# A minibinder against an AraC-type sugar-binding domain

An arginine stood out at this site, meeting both an aspartate and a phenylalanine of the starting binder at the rim of a largely hydrophobic surface. It belongs to the target, an AraC-type arabinose-binding/dimerisation domain-containing protein from Lentilactobacillus kisonensis. All structures and binding outcomes here were computed, and none was measured.

Target sequence: MPRLEDHYISISCLPLPTFIQGGYAIFEPGENHPNRNDLQYFLLIFIVKGQLFISEDGENYTINANEMFILLPRHHHYSWKPTETQTEYYWVHFSITGKWVQAKEPVKVGSEIDIPTLHYFTPTVTMYLKKKRSFTNKENLFSLINRILKIVPTKTTLASGKPNNYLLIYYK

Starting binder, 63 residues: SSNQAFIFLLGATADISKEQAREIAEEQLKEVADDDDDVEIFIVSLDDDDGDSFFFFFIVIRR

Predicted starting complex, target first:
């Protein structure tokens, strides 16, 4: 049976996706990712340690260390079970004004803007993301995300609702 | 005081090179940045277990 985790999210990069906010989350065993509905942005997750158990629109996913996962705007997501070990991950919120589609195969999508000086190699620029993907070269990725989080809007959130003093430790 | 950032992700089967992706980013930045702004572009290349590659571009404008 085809699985949604093997699907692609195809996103027009004209205009460029816009960063909104990012952060680093630490969950203790027994904690859950927040239940979210009708968000207006995409959520990228990069697991450093442990795993997350996330459902999106009733489809259950297990996301392990060194995997990237993308959650879609205006879809309902929640934890279908709590974490079983200490789990740490980076998260990024971004939005687009261009077109996007989820499908079994990569789909070239049109752009919302025209840049004539760039048309000589392609009339569109499409980004293709698998719903869930493993990755290597993680040290470069994590180092880069850390540097970016020090200079852009950031938020560190504990799913359990632990006191703010604990949350302040994450902003270092 | 406020920094602005953009994400520009390319899939493993992208039809363009890193250099072309940088050109696209630079053309779009003309809309939002001027000569007094400091602009940094961060690029990360990743491969998955299937040999597919993709890029993250983060663009930060300091004002």
């Amino acid at each position: 049976m085809p699985r949604l985790e093997d699907h692609y999210i195809s996103i027009s990069c004209l205009p460029l996706p816009t960063f909104i906010q990012g952060g680093y989350a630490i969950f203790e065993p027994g904690e859950n990712h927040p239940n979210r509905n009708d968000l207006q942005y995409f959520l990228l997750i990069f697991i450093v340690k442990g795993q997350l158990f996330i459902s999106e629109d009733g489809e259950n996913y297990t996301i392990n260390a060194n995997e990237m996962f993308i959650l879609l705007p205006r879809h309902h997501h929640y934890s279908w079970k709590p974490t079983e070990t200490q789990t740490e991950y980076y998260w990024v919120h971004f939005s687009i004004t261009g077109k996007w589609v989820q499908a079994k195969e990569p789909v070239k999508v049109g752009s919302e803007i025209d840049i004539p000086t760039l048309h000589y190699f392609t009339p569109t620029v499409t980004m293709y993301l698998k719903k869930k993907r493993s990755f290597t070269n993680k040290e470069n990725l994590f180092s880069l995300i850390n540097r970016i989080l020090k200079i852009v809007p950031t938020k560190t959130t504990l799913a359990s609702g632990k006191p703010n003093n604990y949350l302040l430790i994450y902003y270092k | 005081s406020s920094n602005q950032a953009f994400i520009f992700l390319l899939g493993a089967t992208a039809d363009i090179s890193k250099e072309q992706a940088r050109e696209i980013a630079e053309e779009q930045l003309k809309e939002v940045a001027d000569d007094d702004d400091d602009v940094e572009i961060f690029i990360v290349s990743l491969d998955d277990d299937d040999g597919d590659s993709f890029f993250f571009f983060f663009i930060v404008i300091r004002r």

Each round made swaps in the incumbent, the best binder up to that point.

## The first strand and the hydrophobic surface

Round 1 tried F8Y/V60F. On the binder's first strand, F8 lay against target C13, L16 and V125; on the third, V60 met target I151 and V152. I'd call the pair a loser for predicted binding. No reliable pose emerged. Added bulk may have crowded either patch, but the swaps were not tested separately.

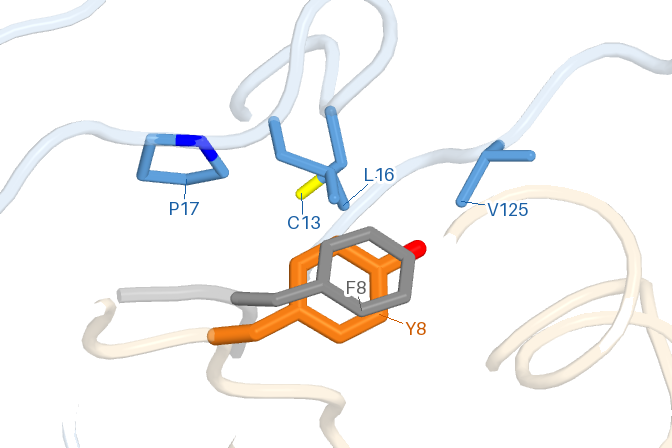
F8Y near target C13, L16, P17 and V125, with the old side chain gray, the new one orange and target residues blue. These views use one predicted model apiece and draw its polar contacts as dashes; the text counts only contacts that most of the models share.

Round 2 changed the binder by I24E/F56E. Helix residue I24 had touched target L118 and V125, and third-strand F56 had touched target L44, F46 and L141. The predicted outcome was a decline, with no dependable pose. Carboxylates are costly to bury, which probably counted against them on these greasy patches.

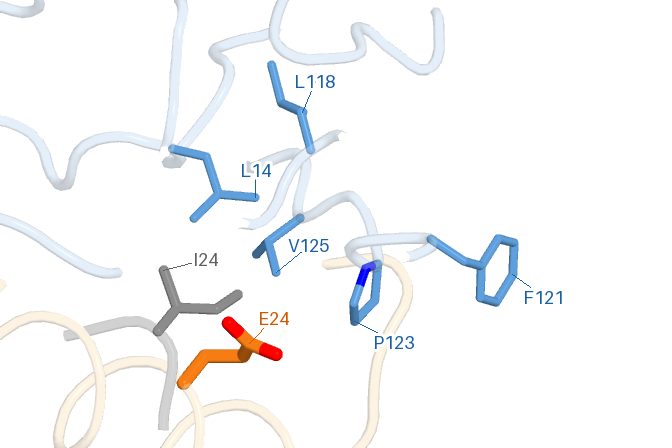
I24E near target L118 and V125.

Round 3 introduced A5L/I7E where the binder's first strand paired with the target's backbone, A5 at F19 and I7 at P17. Both rested on target F19, and I7 also reached F94. Predicted affinity decreased, and the model could not place the binder confidently. Charge among aromatic rings is a plausible cause, though the leucine may also have fitted poorly.

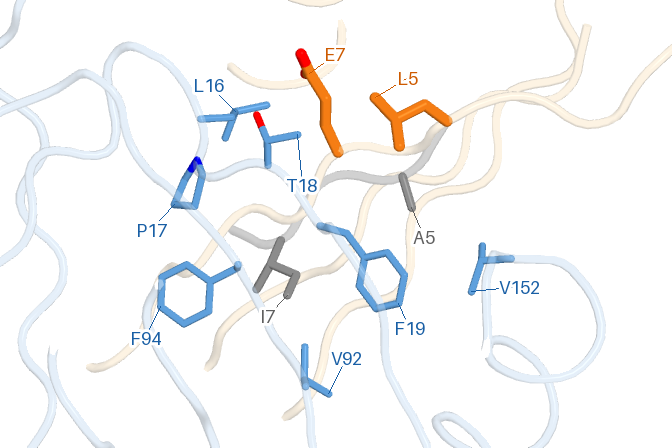
A5L/I7E laid onto the earlier pose, near target P17, F19 and F94.

Round 4, T13R, concerned a binder loop residue that only grazed target Y128. It left predicted binding about as it was. The arginine reached target Y8, P106 and Y128, but such peripheral packing may barely repay the cost of immobilising a flexible side chain.

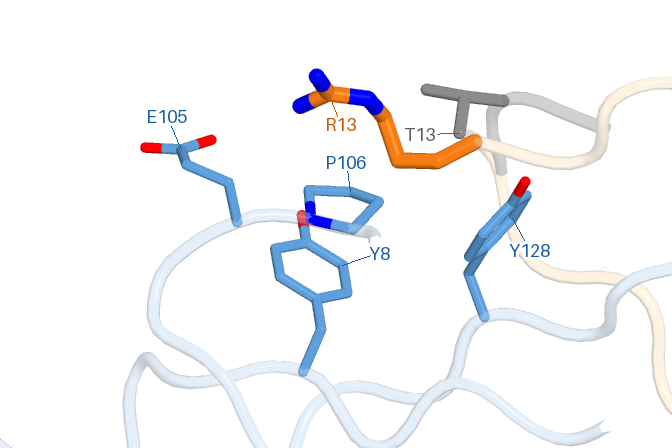
T13R near target Y8, P106 and Y128.

## The binder's sheet and helix

Round 5 grafted F8D/V44T onto the incumbent, still the starting design. F8 had touched target C13, L16 and V125, and second-strand V44 had touched target L141 and L144. The modelled grip was roughly unchanged. D8 made no lasting contact, and T44 kept only L144. The binder shifted, losing its backbone pairing with target F19 and gaining one with target Y170, which perhaps compensated.

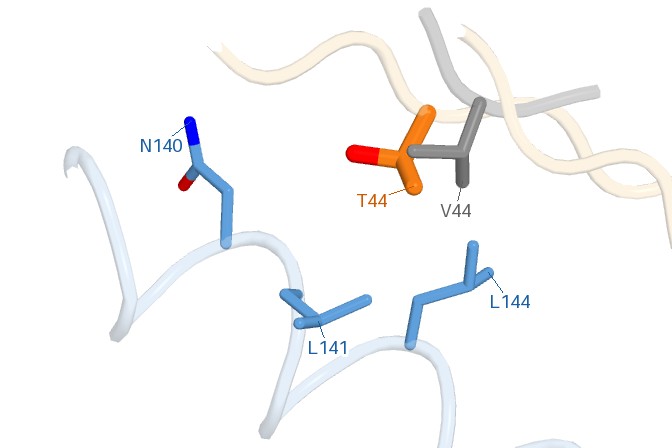
V44T near target N140, L141 and L144.

Round 6 brought A25Q/Q28I to the binder's helix. A25 brushed target L16, while Q28 lay against target P15, L16 and I113 and hydrogen-bonded to the L16 backbone. The pair badly hurt predicted binding and left no trustworthy pose. Isoleucine cannot make that side-chain bond, though crowding by Q25 could also have contributed.

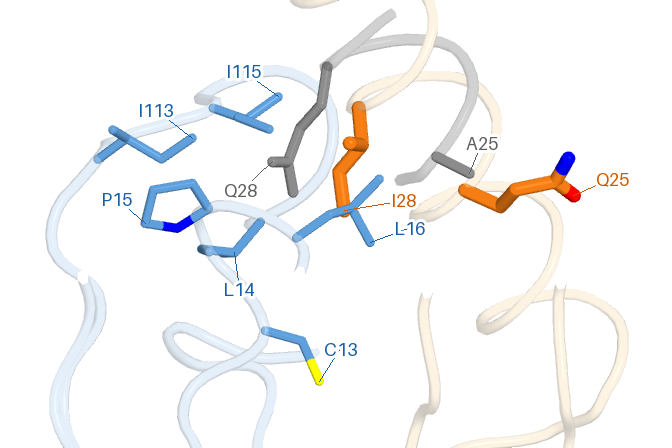
A25Q/Q28I laid onto the earlier pose, near target P15, L16 and I113.

Round 7 tried L9W/I59V. First-strand L9 sat on target M127 and L129, and third-strand I59 skimmed target L16. I'd call this neutral for predicted binding. W9 added target L44, while V59 only grazed target I151. The pose moved and binder Q28 lost its hydrogen bond, so gains and losses may have cancelled.

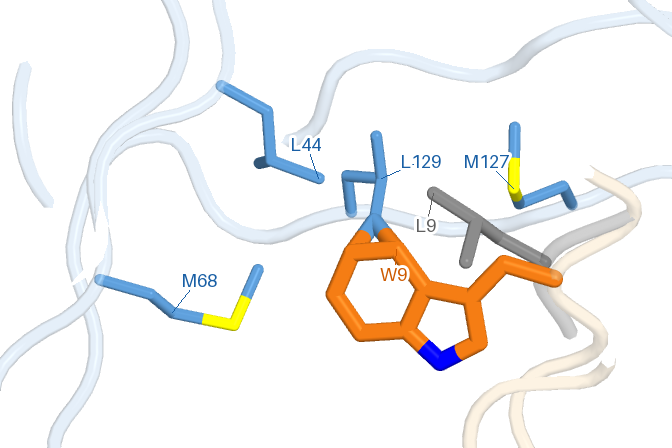
L9W near target L44, M127 and L129.

Round 8 made one change, L10A, at a first-strand residue that scarcely reached target M127. The predicted outcome was essentially no change. Alanine had no persistent contact, suggesting that the leucine had contributed little.

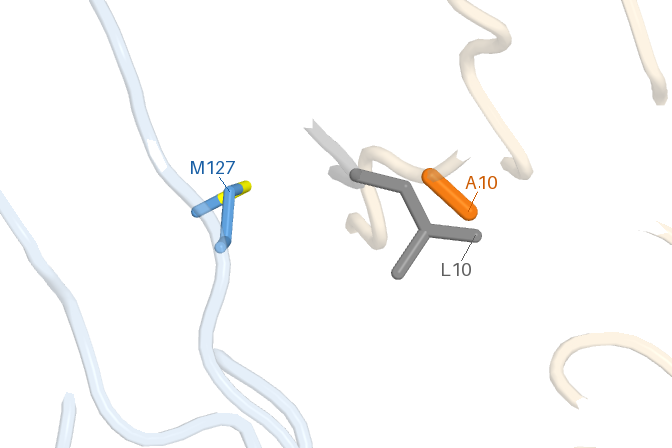
L10A near target M127.

## The second strand and the loops

Round 9 introduced E27A/F42L. Helix residue E27 had rested on target I115 and L118, and second-strand F42 covered L144, R147, I148 and I151 of a target helix. Predicted affinity stayed about level. A27 kept only L118 and L42 only L144, so the ring's broad coverage appeared dispensable.

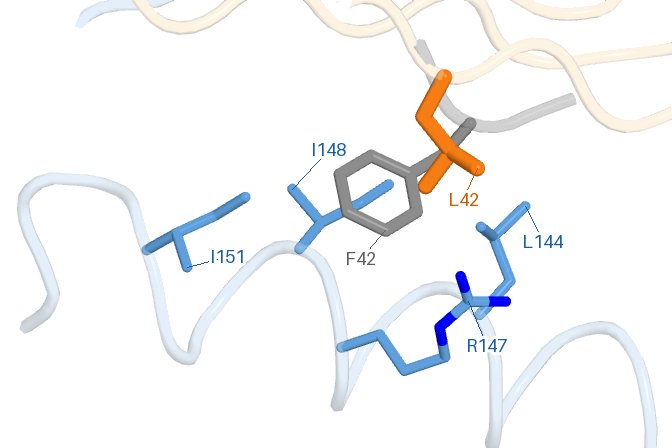
F42L near target L144, R147, I148 and I151.

Round 10, G11D/F42E, replaced that same ring and a loop glycine that hardly touched target Y128. It strengthened predicted binding and became the incumbent. D11 formed a salt bridge with target R133, and E42 formed one with target R147 while still touching L144. Unlike the acids of rounds 2 and 3, these had positive partners waiting, which likely explains the gain, though neither can be credited alone.

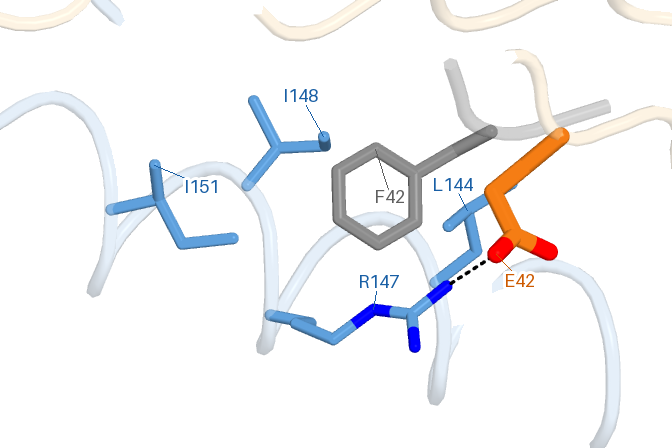
F42E near target L144, R147, I148 and I151.

Round 11 grafted D11F/E42W onto the new incumbent, replacing the partners of target R133 and R147. The modelled grip loosened sharply. F11 settled on target L44, M127 and L129, and W42 on target L144, R147 and I148. Both salt bridges vanished, and the first strand slid along its target partner. The extra hydrophobic contact apparently could not make up for this.

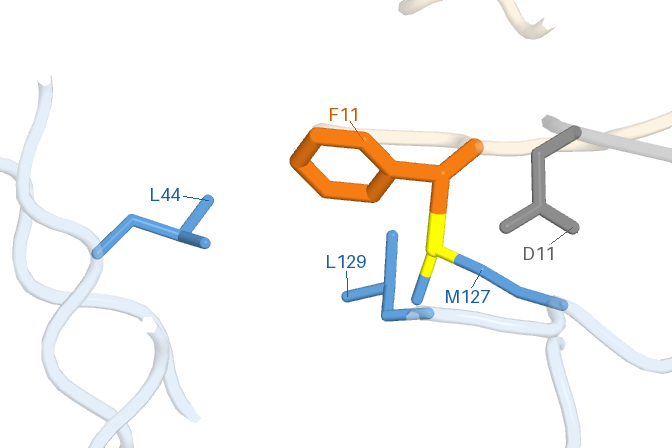
D11F near target L44, M127 and L129, with the old binder laid onto the new pose.

Round 12 turned to I16F/D49I, both in binder loops. I16 touched target V125, and D49 hydrogen-bonded to target S134. The pair hurt predicted binding. F16 spread over target C13, V125, T126 and M127, while I49 traded the S134 bonds for contact with target T136. The pose shifted and binder D11 lost its salt bridge, so polar losses probably outweighed the new packing.

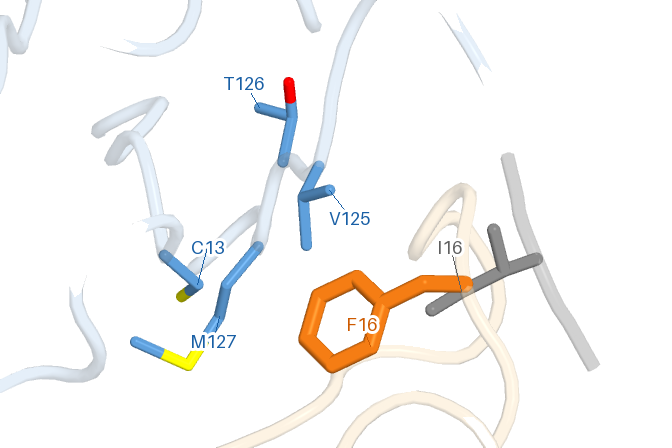
I16F near target C13, V125, T126 and M127.

## The strand pairings and their flanking loops

Round 13 tried A5V alone, where the alanine paired with the backbone of target F19 and touched its side chain. I'd call it a big winner for predicted binding, and it became the incumbent. Valine kept both interactions and reached target I148; elsewhere, binder E27 gained a hydrogen bond to target T117. Valine suits β-strands, and its branches probably filled a small hydrophobic gap.

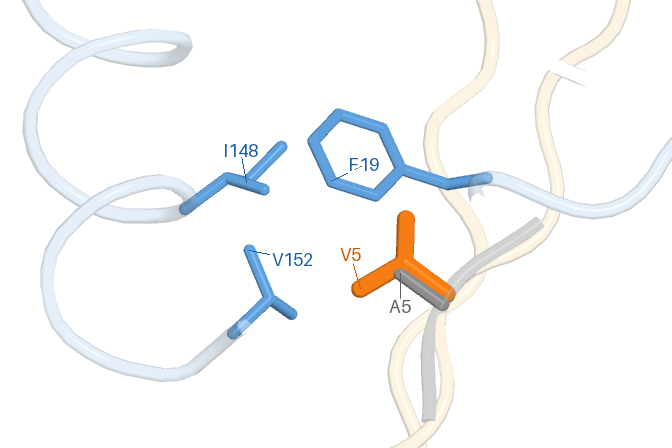
A5V near target F19, I148 and V152.

Round 14 changed the binder by D47K/D50E. Second-strand D47 bonded through its backbone to target T136, and loop residue D50 had no regular partner. The predicted outcome was a steep decline. K47 kept the backbone bonds and E50 merely brushed target K130, so these contacts do not explain it. Reversing a charge near target K130 and R133 is one possibility.

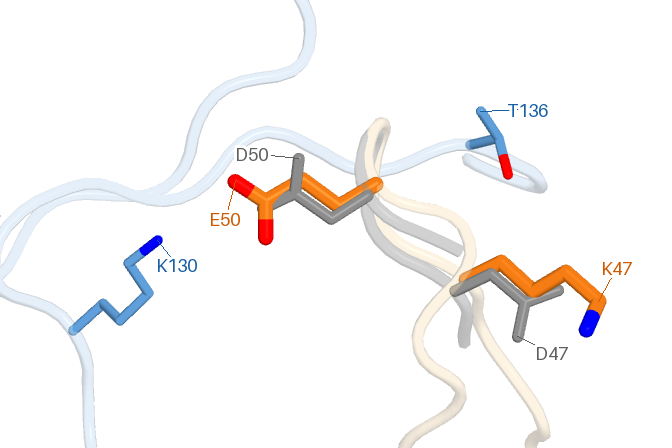
D47K/D50E near target K130 and T136.

Round 15 introduced D11N/A14Y into one binder loop, where D11 bridged to target R133 and A14 grazed target Y128. Predicted affinity fell greatly, and no convincing pose remained. Asparagine cannot form a salt bridge, which echoes round 11, but the bulky tyrosine might equally have disrupted the loop.

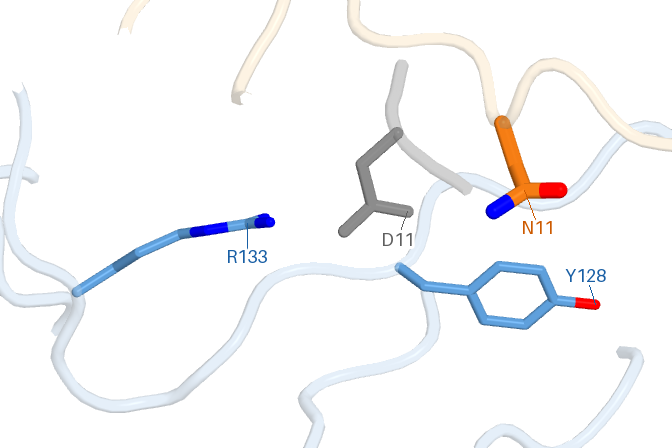
D11N laid onto the earlier pose, near target Y128 and R133.

Round 16, F6M/A14N, replaced a first-strand ring lying on target L16, P17 and T18, along with the alanine beside target Y128. It strengthened predicted binding and became the incumbent. M6 kept only L16, while N14 rested against Y128 and hydrogen-bonded to the backbone of target T126. That bond may have anchored the loop, although methionine's share is unknown.

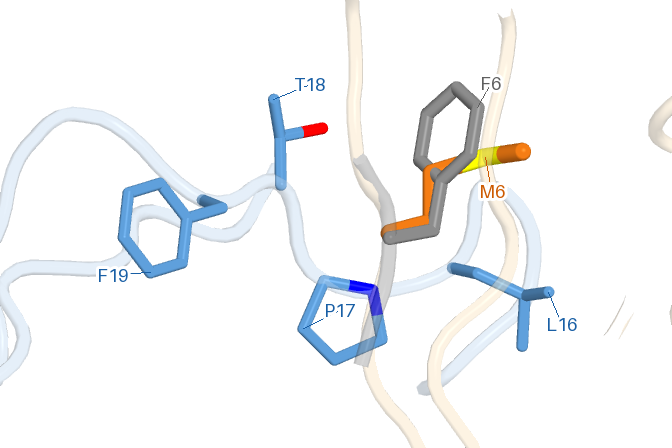
F6M near target L16, P17, T18 and F19.

Round 17 grafted V5Y/N14S onto that design. V5 by then nestled among target F19, I148 and V152, and N14 held target T126 and Y128. The modelled grip loosened drastically, with no credible pose. Tyrosine was probably too large for the valine's niche, and serine may have been too short to reach T126.

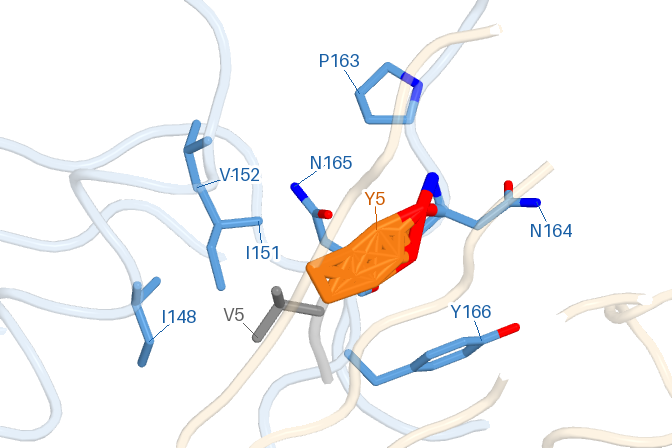
V5Y near target I148, I151 and V152.

## The complex

The best design came from round 16 and carried A5V/F6M/G11D/A14N/F42E. It was predicted to bind far better than the start, with a confidently modelled interface.

Final binder: SSNQVMIFLLDATNDISKEQAREIAEEQLKEVADDDDDVEIEIVSLDDDDGDSFFFFFIVIRR

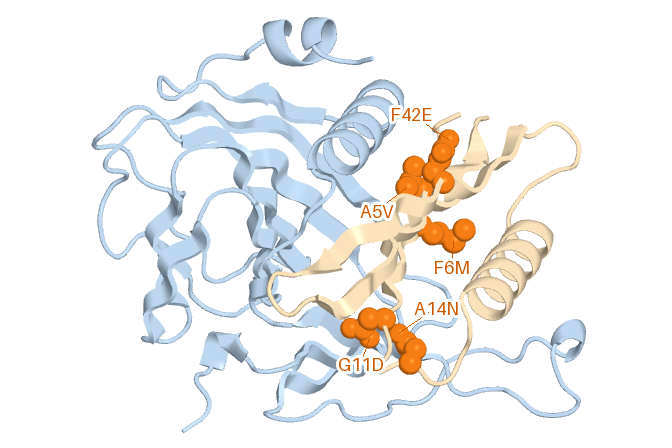
The whole final complex, with the target pale blue, the binder pale orange and side chains that differ from the start as orange spheres.

## What the predictions favor

The predictions favor a binder that pairs its backbone with target P17, F19 and T136 and covers the intervening surface with hydrophobic side chains. The clearest preference was valine at binder position 5, against target F19, I148 and V152. Leucine and tyrosine there appeared only in losing pairs. Binder I7, I24 and F56 seem best kept hydrophobic, though that evidence also came from paired swaps.

At the rim, the models favor specific polar partners: acids at binder positions 11 and 42 for target R133 and R147, and asparagine at 14 for the target T126 backbone. Binder Q28, bonded to the target L16 backbone, D49, bonded to target S134, and D47 are worth retaining on similar evidence. Positions 10 and 13 tolerated the single swaps tried.

The predictions argue against unpartnered charges on hydrophobic patches and against trading salt bridges or hydrogen bonds for bulk. Larger aromatic side chains often touched more of the target, yet no round that introduced one improved predicted binding.